Student: A loop phenylalanine sits in the middle of this site on YbeY, an endoribonuclease from unclassified Chlamydiota. The target sequence is: MHIHIFNEQSDLPIHSSQVKHLILFVLETFKKKYDEMSVYFVSEEKICAMHQTFFDDPTSTDCISFPMDNENDLGYTILGEIFVCPKAAIDYANAQKKDVFEELSHYVVHGMLHLLGFRDDQEKLKKEMFKKQQSIINKLKTKKLLLAKSQ

The starting minibinder is: QKKEREEKKREMLQQIVDFRLEFTTKPLRKKMKENGEDEEDEEELKELIEKLRPRYFNYMKENGPSTSKRGQ

Computed backbone of the complex, before any changes:
């Protein structure tokens, strides 16, 4: 599987191997296999511009995820793209007195769940998705696979 | 203006799709070259990509993107 990590910001250090191991664990948990995906870590300025463009809302957001159509003649499967804002993780974690890298891990997992078909546009679905997200975060923590400042 | 936003949305979405298709086919093109495939096979692959591009574009318009923020 090709997992592409693009770091376009300097607010928080990103270690590509940690992100790849986290993603592979999530996929293993769902017993899913894909040929490719991408994760972009972007500035608050860029995520706000994307949020304005796609959702008519210029305020910050945690992540934006783009699904991909896998019904093609190549037999090559793409999970999709996740754009994640580390600055949003910093602000939230500081306000809640929580670990920033655990919060960043939440954003990556949340984006993965959207790409895997989970929805949060109805209250029941939102609760199910959050419960699943928290369960995955707990397992990642036990396996020492959460994102961290140092490798 | 709403028209300017929709034009920018289309442009950003097109860039994402174009980049994904170009990058995704790179390993397949390398495998084809290693197996002794010629330039005609590369043209056929490019034609397939150009058929897939509007499918990926329309799929994302219909099914995404999704956004999320804690506390909302």
């Amino acid at each position: 599987m090709h997992i592409h990590i693009f770091n376009e910001q300097s607010d928080l250090p990103i270690h590509s191997s940690q992100v790849k191991h986290l993603i592979l664990f999530v996929l293993e948990t769902f017993k899913k296999k894909y040929d490719e995906m991408s994760v972009y870590f972007v500035s608050e300025e860029k995520i706000c511009a994307m949020h304005q463009t796609f959702f008519d809302d210029p305020t910050s957001t945690d992540c934006i995820s783009f699904p991909m159509d896998n019904e093609n003649d190549l037999g090559y499967t793409i999970l999709g793209e996740i754009f994640v804002c580390p600055k949003a993780a910093i602000d939230y974690a500081n306000a809640q007195k929580k670990d920033v890298f655990e919060e960043l891990s939440h954003y990556v997992v949340h984006g993965m769940l959207h790409l895997l078909g989970f929805r949060d546009d109805q209250e029941k679905l939102k609760k199910e998705m959050f419960k699943k997200q928290q369960s995955i975060i707990n397992k990642l923590k036990t396996k020492k696979l959460l994102l961290a400042k140092s490798q | 203006q709403k028209k300017e936003r929709e034009e920018k949305k289309r442009e950003m979405l097109q860039q994402i799709v174009d980049f994904r298709l170009e990058f995704t086919t790179k390993p397949l093109r390398k495998k084809m070259k290693e197996n002794g495939e010629d330039e005609e096979d590369e043209e056929e692959l490019k034609e397939l990509i150009e058929k897939l591009r509007p499918r990926y574009f329309n799929y994302m318009k219909e099914n995404g993107p999704s956004t999320s923020k804690r506390g909302q």

What lies against that ring?

Tutor: The target's F66 meets both binder helices and the binder's tail. All structures and outcomes here are computed, not measured. Each variant is compared with the template, the best design so far. Edited residues are the binder's, and the partners they touch are the target's.

Student: In helix 2, M60 rests on F66. What does M60->L do?

Tutor: It brings a large predicted gain and becomes the template. Leucine keeps F66 and adds P67, so its branched shape probably fits this nonpolar patch better.

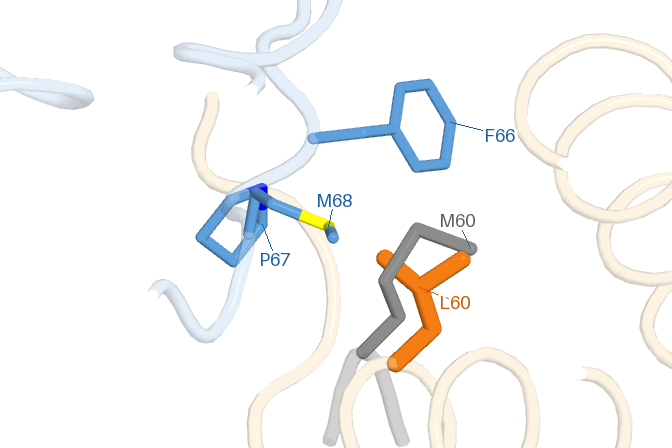
M60->L beside F66, P67 and M68, with the old side chain gray, the new orange and target residues blue. In every panel, a dashed line is a polar contact in that particular model; only those that persist from model to model count as bonds in the text.

Student: Nearby, L52 touches L74. And L52->K?

Tutor: That scores far below the template. Lysine forms a salt bridge with D69 and a hydrogen bond to Y76's backbone, but these apparently cannot replace nonpolar contact with L74.

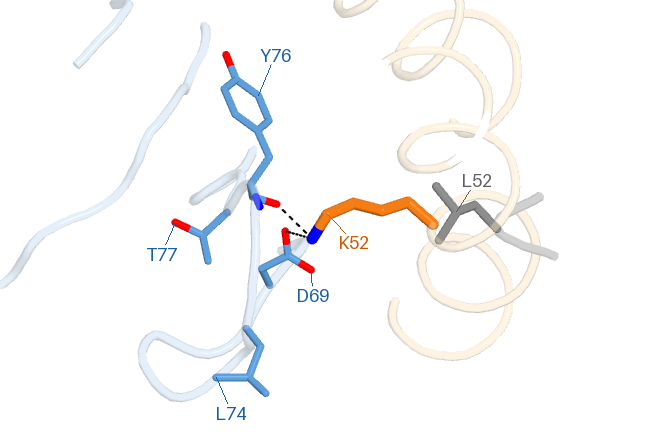
L52->K near D69, L74 and Y76.

Student: N63, ending helix 2, only grazes P67. What about N63->L?

Tutor: A large predicted loss, with no reliable placement of the binder. So faint a contact doesn't explain it.

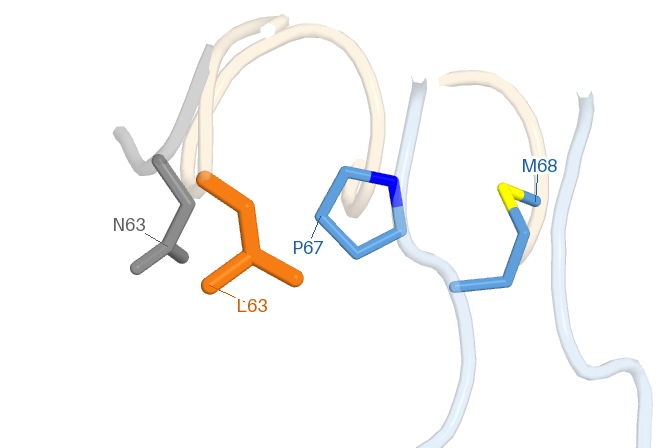
N63->L near P67 and M68.

Student: In helix 1, L13 contacts F54 and F66, while F23 contacts H4, E36 and I78. How does L13->V/F23->Y fare?

Tutor: It falls far below, and the binding mode becomes uncertain. A shorter side chain or an added hydroxyl could each disturb packing.

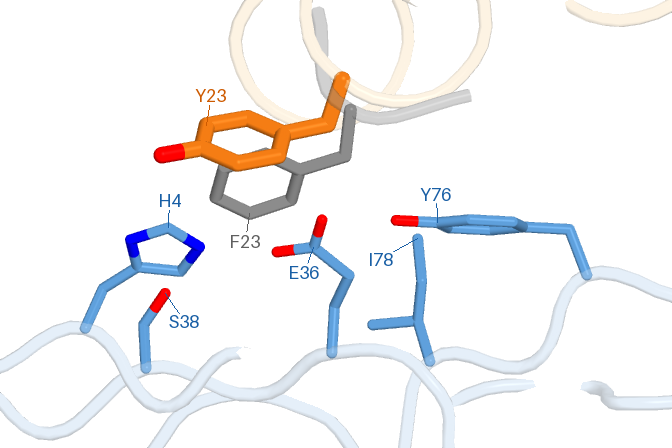
F23->Y, overlaid on the template's pose, near H4, E36 and I78.

Student: R5 bonds to T53's backbone and touches D56; I16 lies against F66. What happens with R5->E/I16->E?

Tutor: The predicted loss is large, leaving no trustworthy pose. Acid beside D56 or charge against an aromatic ring could be responsible.

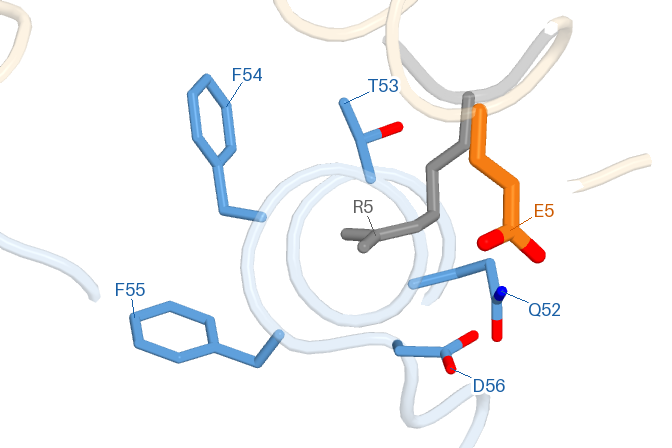
R5->E near T53 and D56.

Student: K9 touches F54, Y59 spans P67, M68 and D69, and the tail's R70 pairs with E103. And K9->R/Y59->R/R70->E?

Tutor: It scores below the template. The new arginines pair with D56 and D69, but position 59 gives up its packing and position 70 its salt bridge. Either may outweigh the additions.

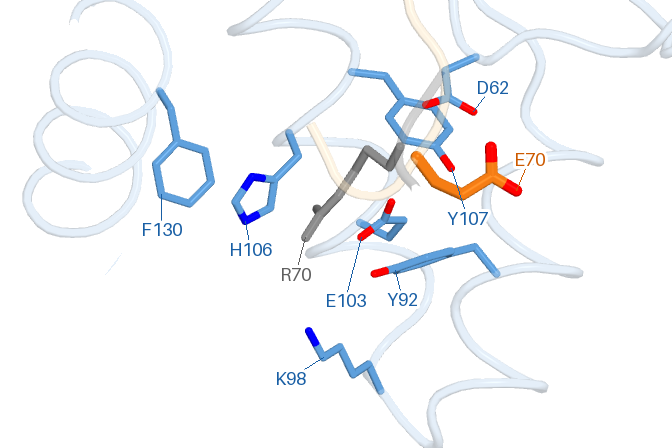
R70->E near D62, Y92 and E103.

Student: R20, in helix 1, pairs with E81, bonds to the F66 and P67 backbone, and touches M68 and I78. What of R20->L?

Tutor: A large predicted loss follows. Leucine touches M68 and E81 but makes no polar bonds, probably leaving that acid without a partner.

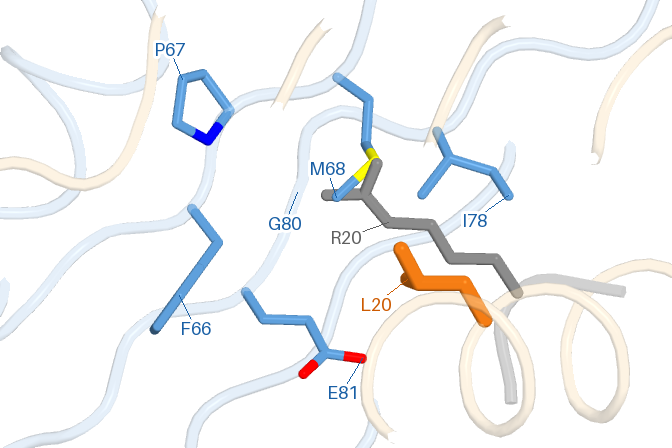
R20->L near M68, I78 and E81.

Student: K9 touches F54; P65 nestles among F54, F55, I64 and F66; S66 touches H114 and bonds backbone to backbone with S65. What about K9->Q/P65->L/S66->E?

Tutor: Together they score far below. Glutamine bonds to T53 and glutamate to H114, but leucine loses I64 and the new acid sits near D120. Poorer fit and repulsion are both plausible.

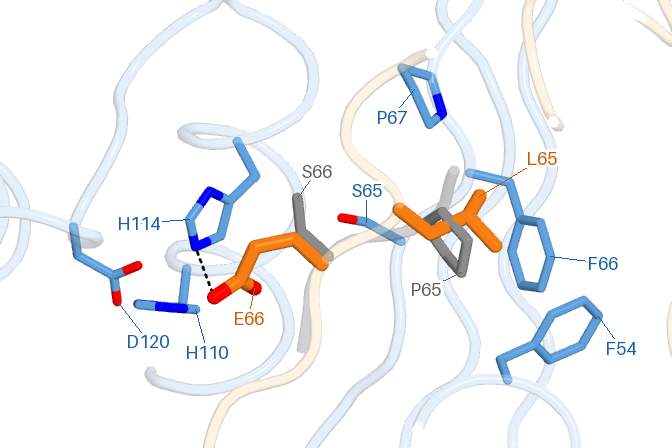
S66->E and P65->L near F54, F66, H114 and D120.

Student: K61 has no steady partner, T67 bonds to T61 and C63, and S68 to T61, D62, H110 and D120. And K61->L/T67->G/S68->P?

Tutor: That is a predicted loss. Leucine stays unengaged, glycine makes only glancing contact, and proline rests on C63 and H110. The vanished hydrogen bonds may be the cost.

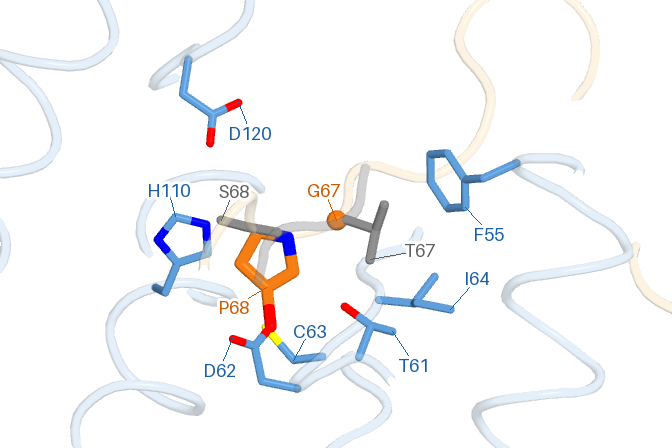
S68->P and T67->G near T61, C63 and H110.

Student: Besides pairing with E103, R70 touches Y92 and bonds through its backbone to D62. How does R70->P do?

Tutor: It lands below the template. Proline touches T61, D62 and Y92, but has neither a charge nor a backbone NH, which likely matters beside these acids.

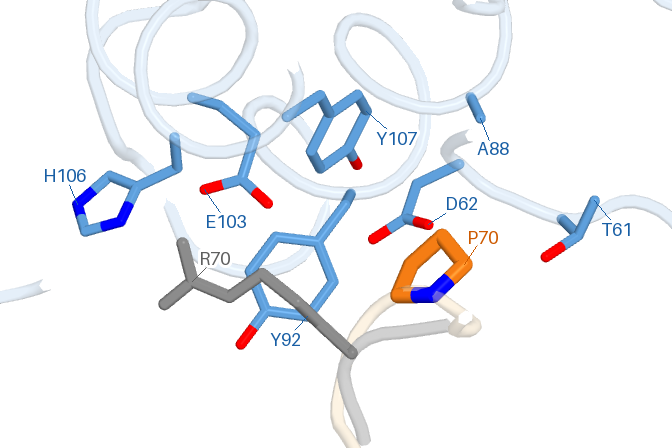
R70->P near D62, Y92 and E103.

Student: Back to T67, against F55 and T61, and S68, against H110. What does T67->S/S68->F give?

Tutor: No clear change, so the template stays. Serine keeps the T61 bond; phenylalanine covers C63 and H110 while retaining backbone bonds. Those bonds may matter more than position 68's hydroxyl.

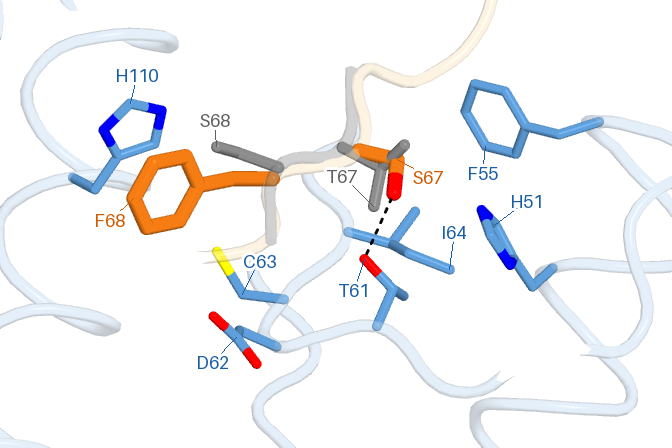
S68->F and T67->S near T61, C63 and H110.

Student: I16 touches F66, Y56 touches M68, and P65 sits against F54, F55, I64 and F66. And I16->N/Y56->W/P65->V?

Tutor: It scores far below, without a dependable pose. Three packing residues change together, so none can be singled out.

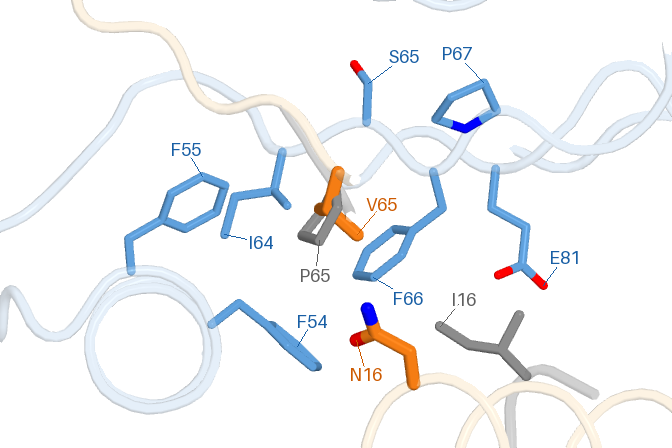
P65->V and I16->N near F54, I64 and F66.

Student: F23 lies on H4, E36 and I78, Y56 on M68, and S66 on H114. What about F23->L/Y56->F/S66->I?

Tutor: A predicted gain, making this the template. The first two keep their partners, while isoleucine retains the S65 backbone bond and also reaches R119. Extra nonpolar contact may help, though the credit is shared.

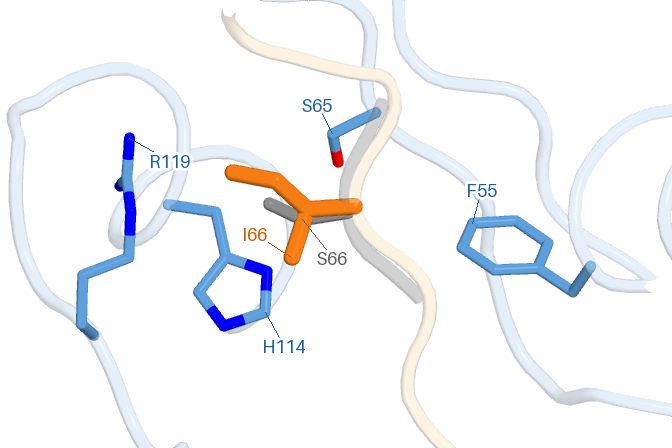
S66->I near S65, H114 and R119.

Student: G64 skims P67, P65 meets the F54 and F66 patch, and K69 contacts S60, T61 and D62. How about G64->W/P65->S/K69->Y?

Tutor: The predicted loss is large. Tryptophan takes over the aromatic patch, and tyrosine reaches H106, Y107 and H110. But binder I66 and T67 lose their bonds to S65 and T61, suggesting a displaced tail.

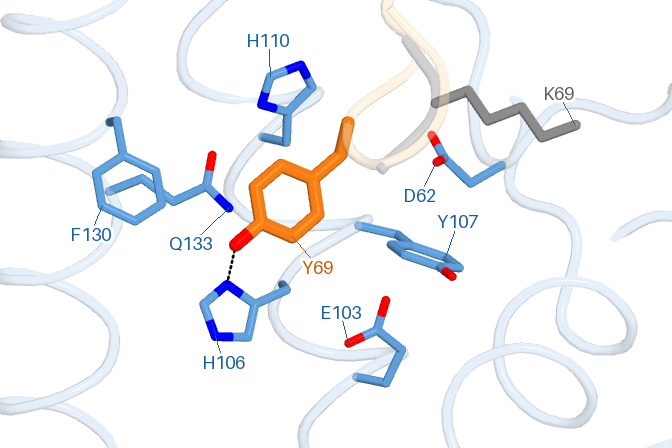
K69->Y near H106, Y107 and H110.

Student: K26 pairs with E36, K51 brushes D73, and Y59 covers P67, M68 and D69. And K26->N/K51->R/Y59->Q?

Tutor: It scores about level and isn't kept. Positions 26 and 51 have no steady contact, and glutamine touches only D69, so the lost contacts seem dispensable in this combination.

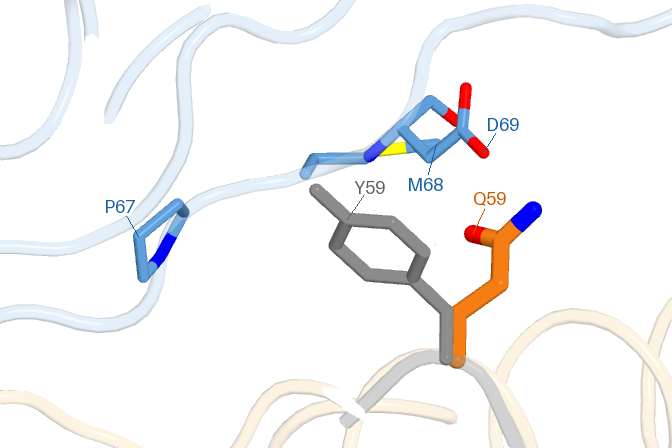
Y59->Q near P67, M68 and D69.

Student: R20 pairs with E81, and L52 touches L74. What does R20->K/L52->A do?

Tutor: The result is essentially unchanged, and the template stands. Lysine pairs with E36 and E81, and alanine still touches L74. Keeping each position's chemical character apparently suffices.

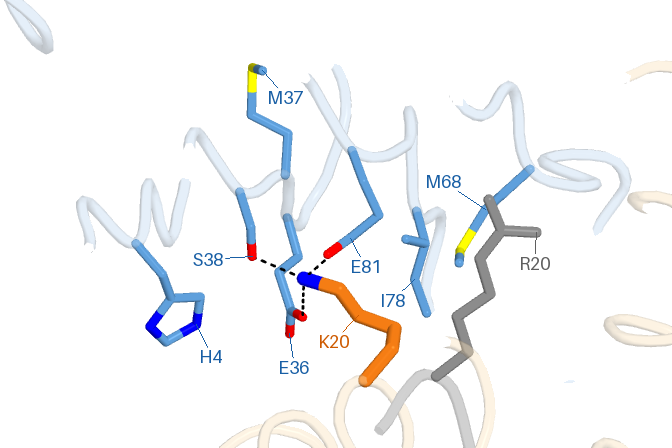
R20->K near E36, S38 and E81.

Student: L13 touches F54 and F66, and P27, further along helix 1, touches Y76. What about L13->I/P27->I?

Tutor: It scores above the template and replaces it. I13 keeps F54, I27 lies across H2, H4 and E36, and binder R20 now reaches E36 and S38. Replacing proline may help the helix settle on the target's strands, but neither edit is isolated.

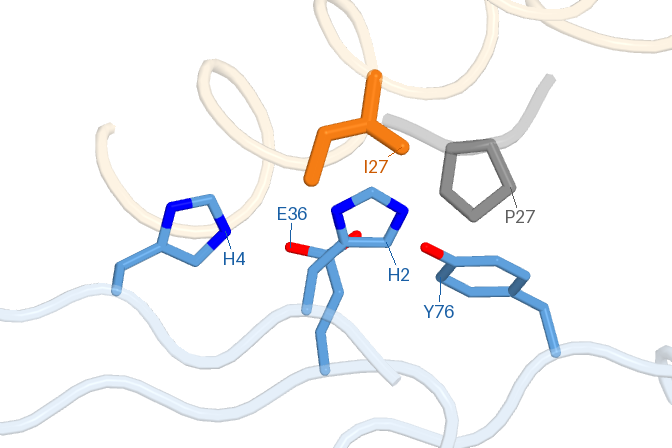
P27->I, with the old binder overlaid on the new pose, near H2, H4 and E36.

Student: With R20 now pairing with E36 and E81, what does R20->K alone do?

Tutor: It makes no real difference, so arginine stays. Lysine keeps both salt bridges and the S38 bond, suggesting that charge and reach are what count.

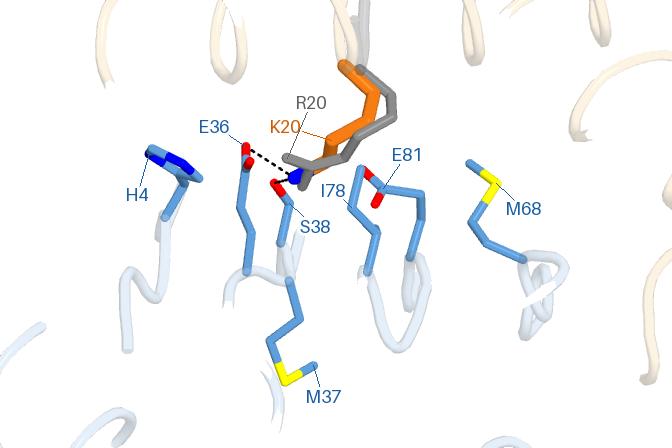
R20->K near E36, S38 and E81.

Student: Which design is best overall?

Tutor: The one carrying L13->I/F23->L/P27->I/Y56->F/M60->L/S66->I, which scores far above the start and has a confidently predicted interface: QKKEREEKKREMIQQIVDFRLELTTKILRKKMKENGEDEEDEEELKELIEKLRPRFFNYLKENGPITSKRGQ

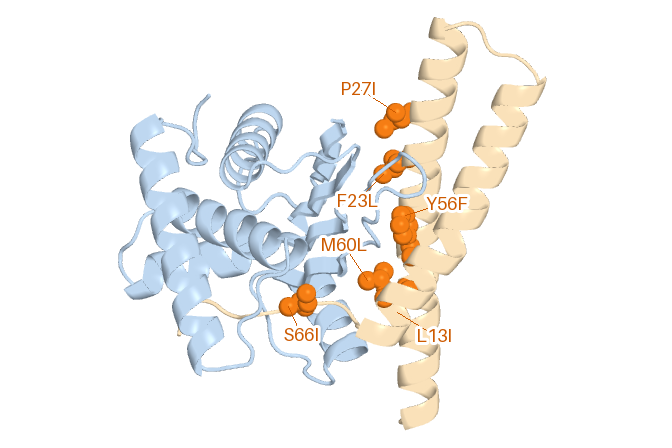
The final complex, target pale blue and binder pale orange, with side chains that differ from the start as orange spheres.

Student: So what does this target want?

Tutor: The predictions favor nonpolar cover for the target's F54, F66, P67 and M68, supplied by binder M12, I13, I16, F56, L60 and P65. Leucine at 60 has the clearest support. Binder F19, L23 and I27 extend that cover across the target's strands.

They also favor a long positive side chain at binder position 20, facing target E36 and E81, and arginine at 70, facing E103. Position 52 suits a nonpolar residue against target L74. The tail does best keeping its hydrogen bonds along target T61 to S65, though its position 68 can take an aromatic ring.

They disfavor leucine at binder positions 20 or 63, lysine at 52, and proline at 70. Polar residues at 16 and replacements of P65 also look risky, although those appear only alongside other edits.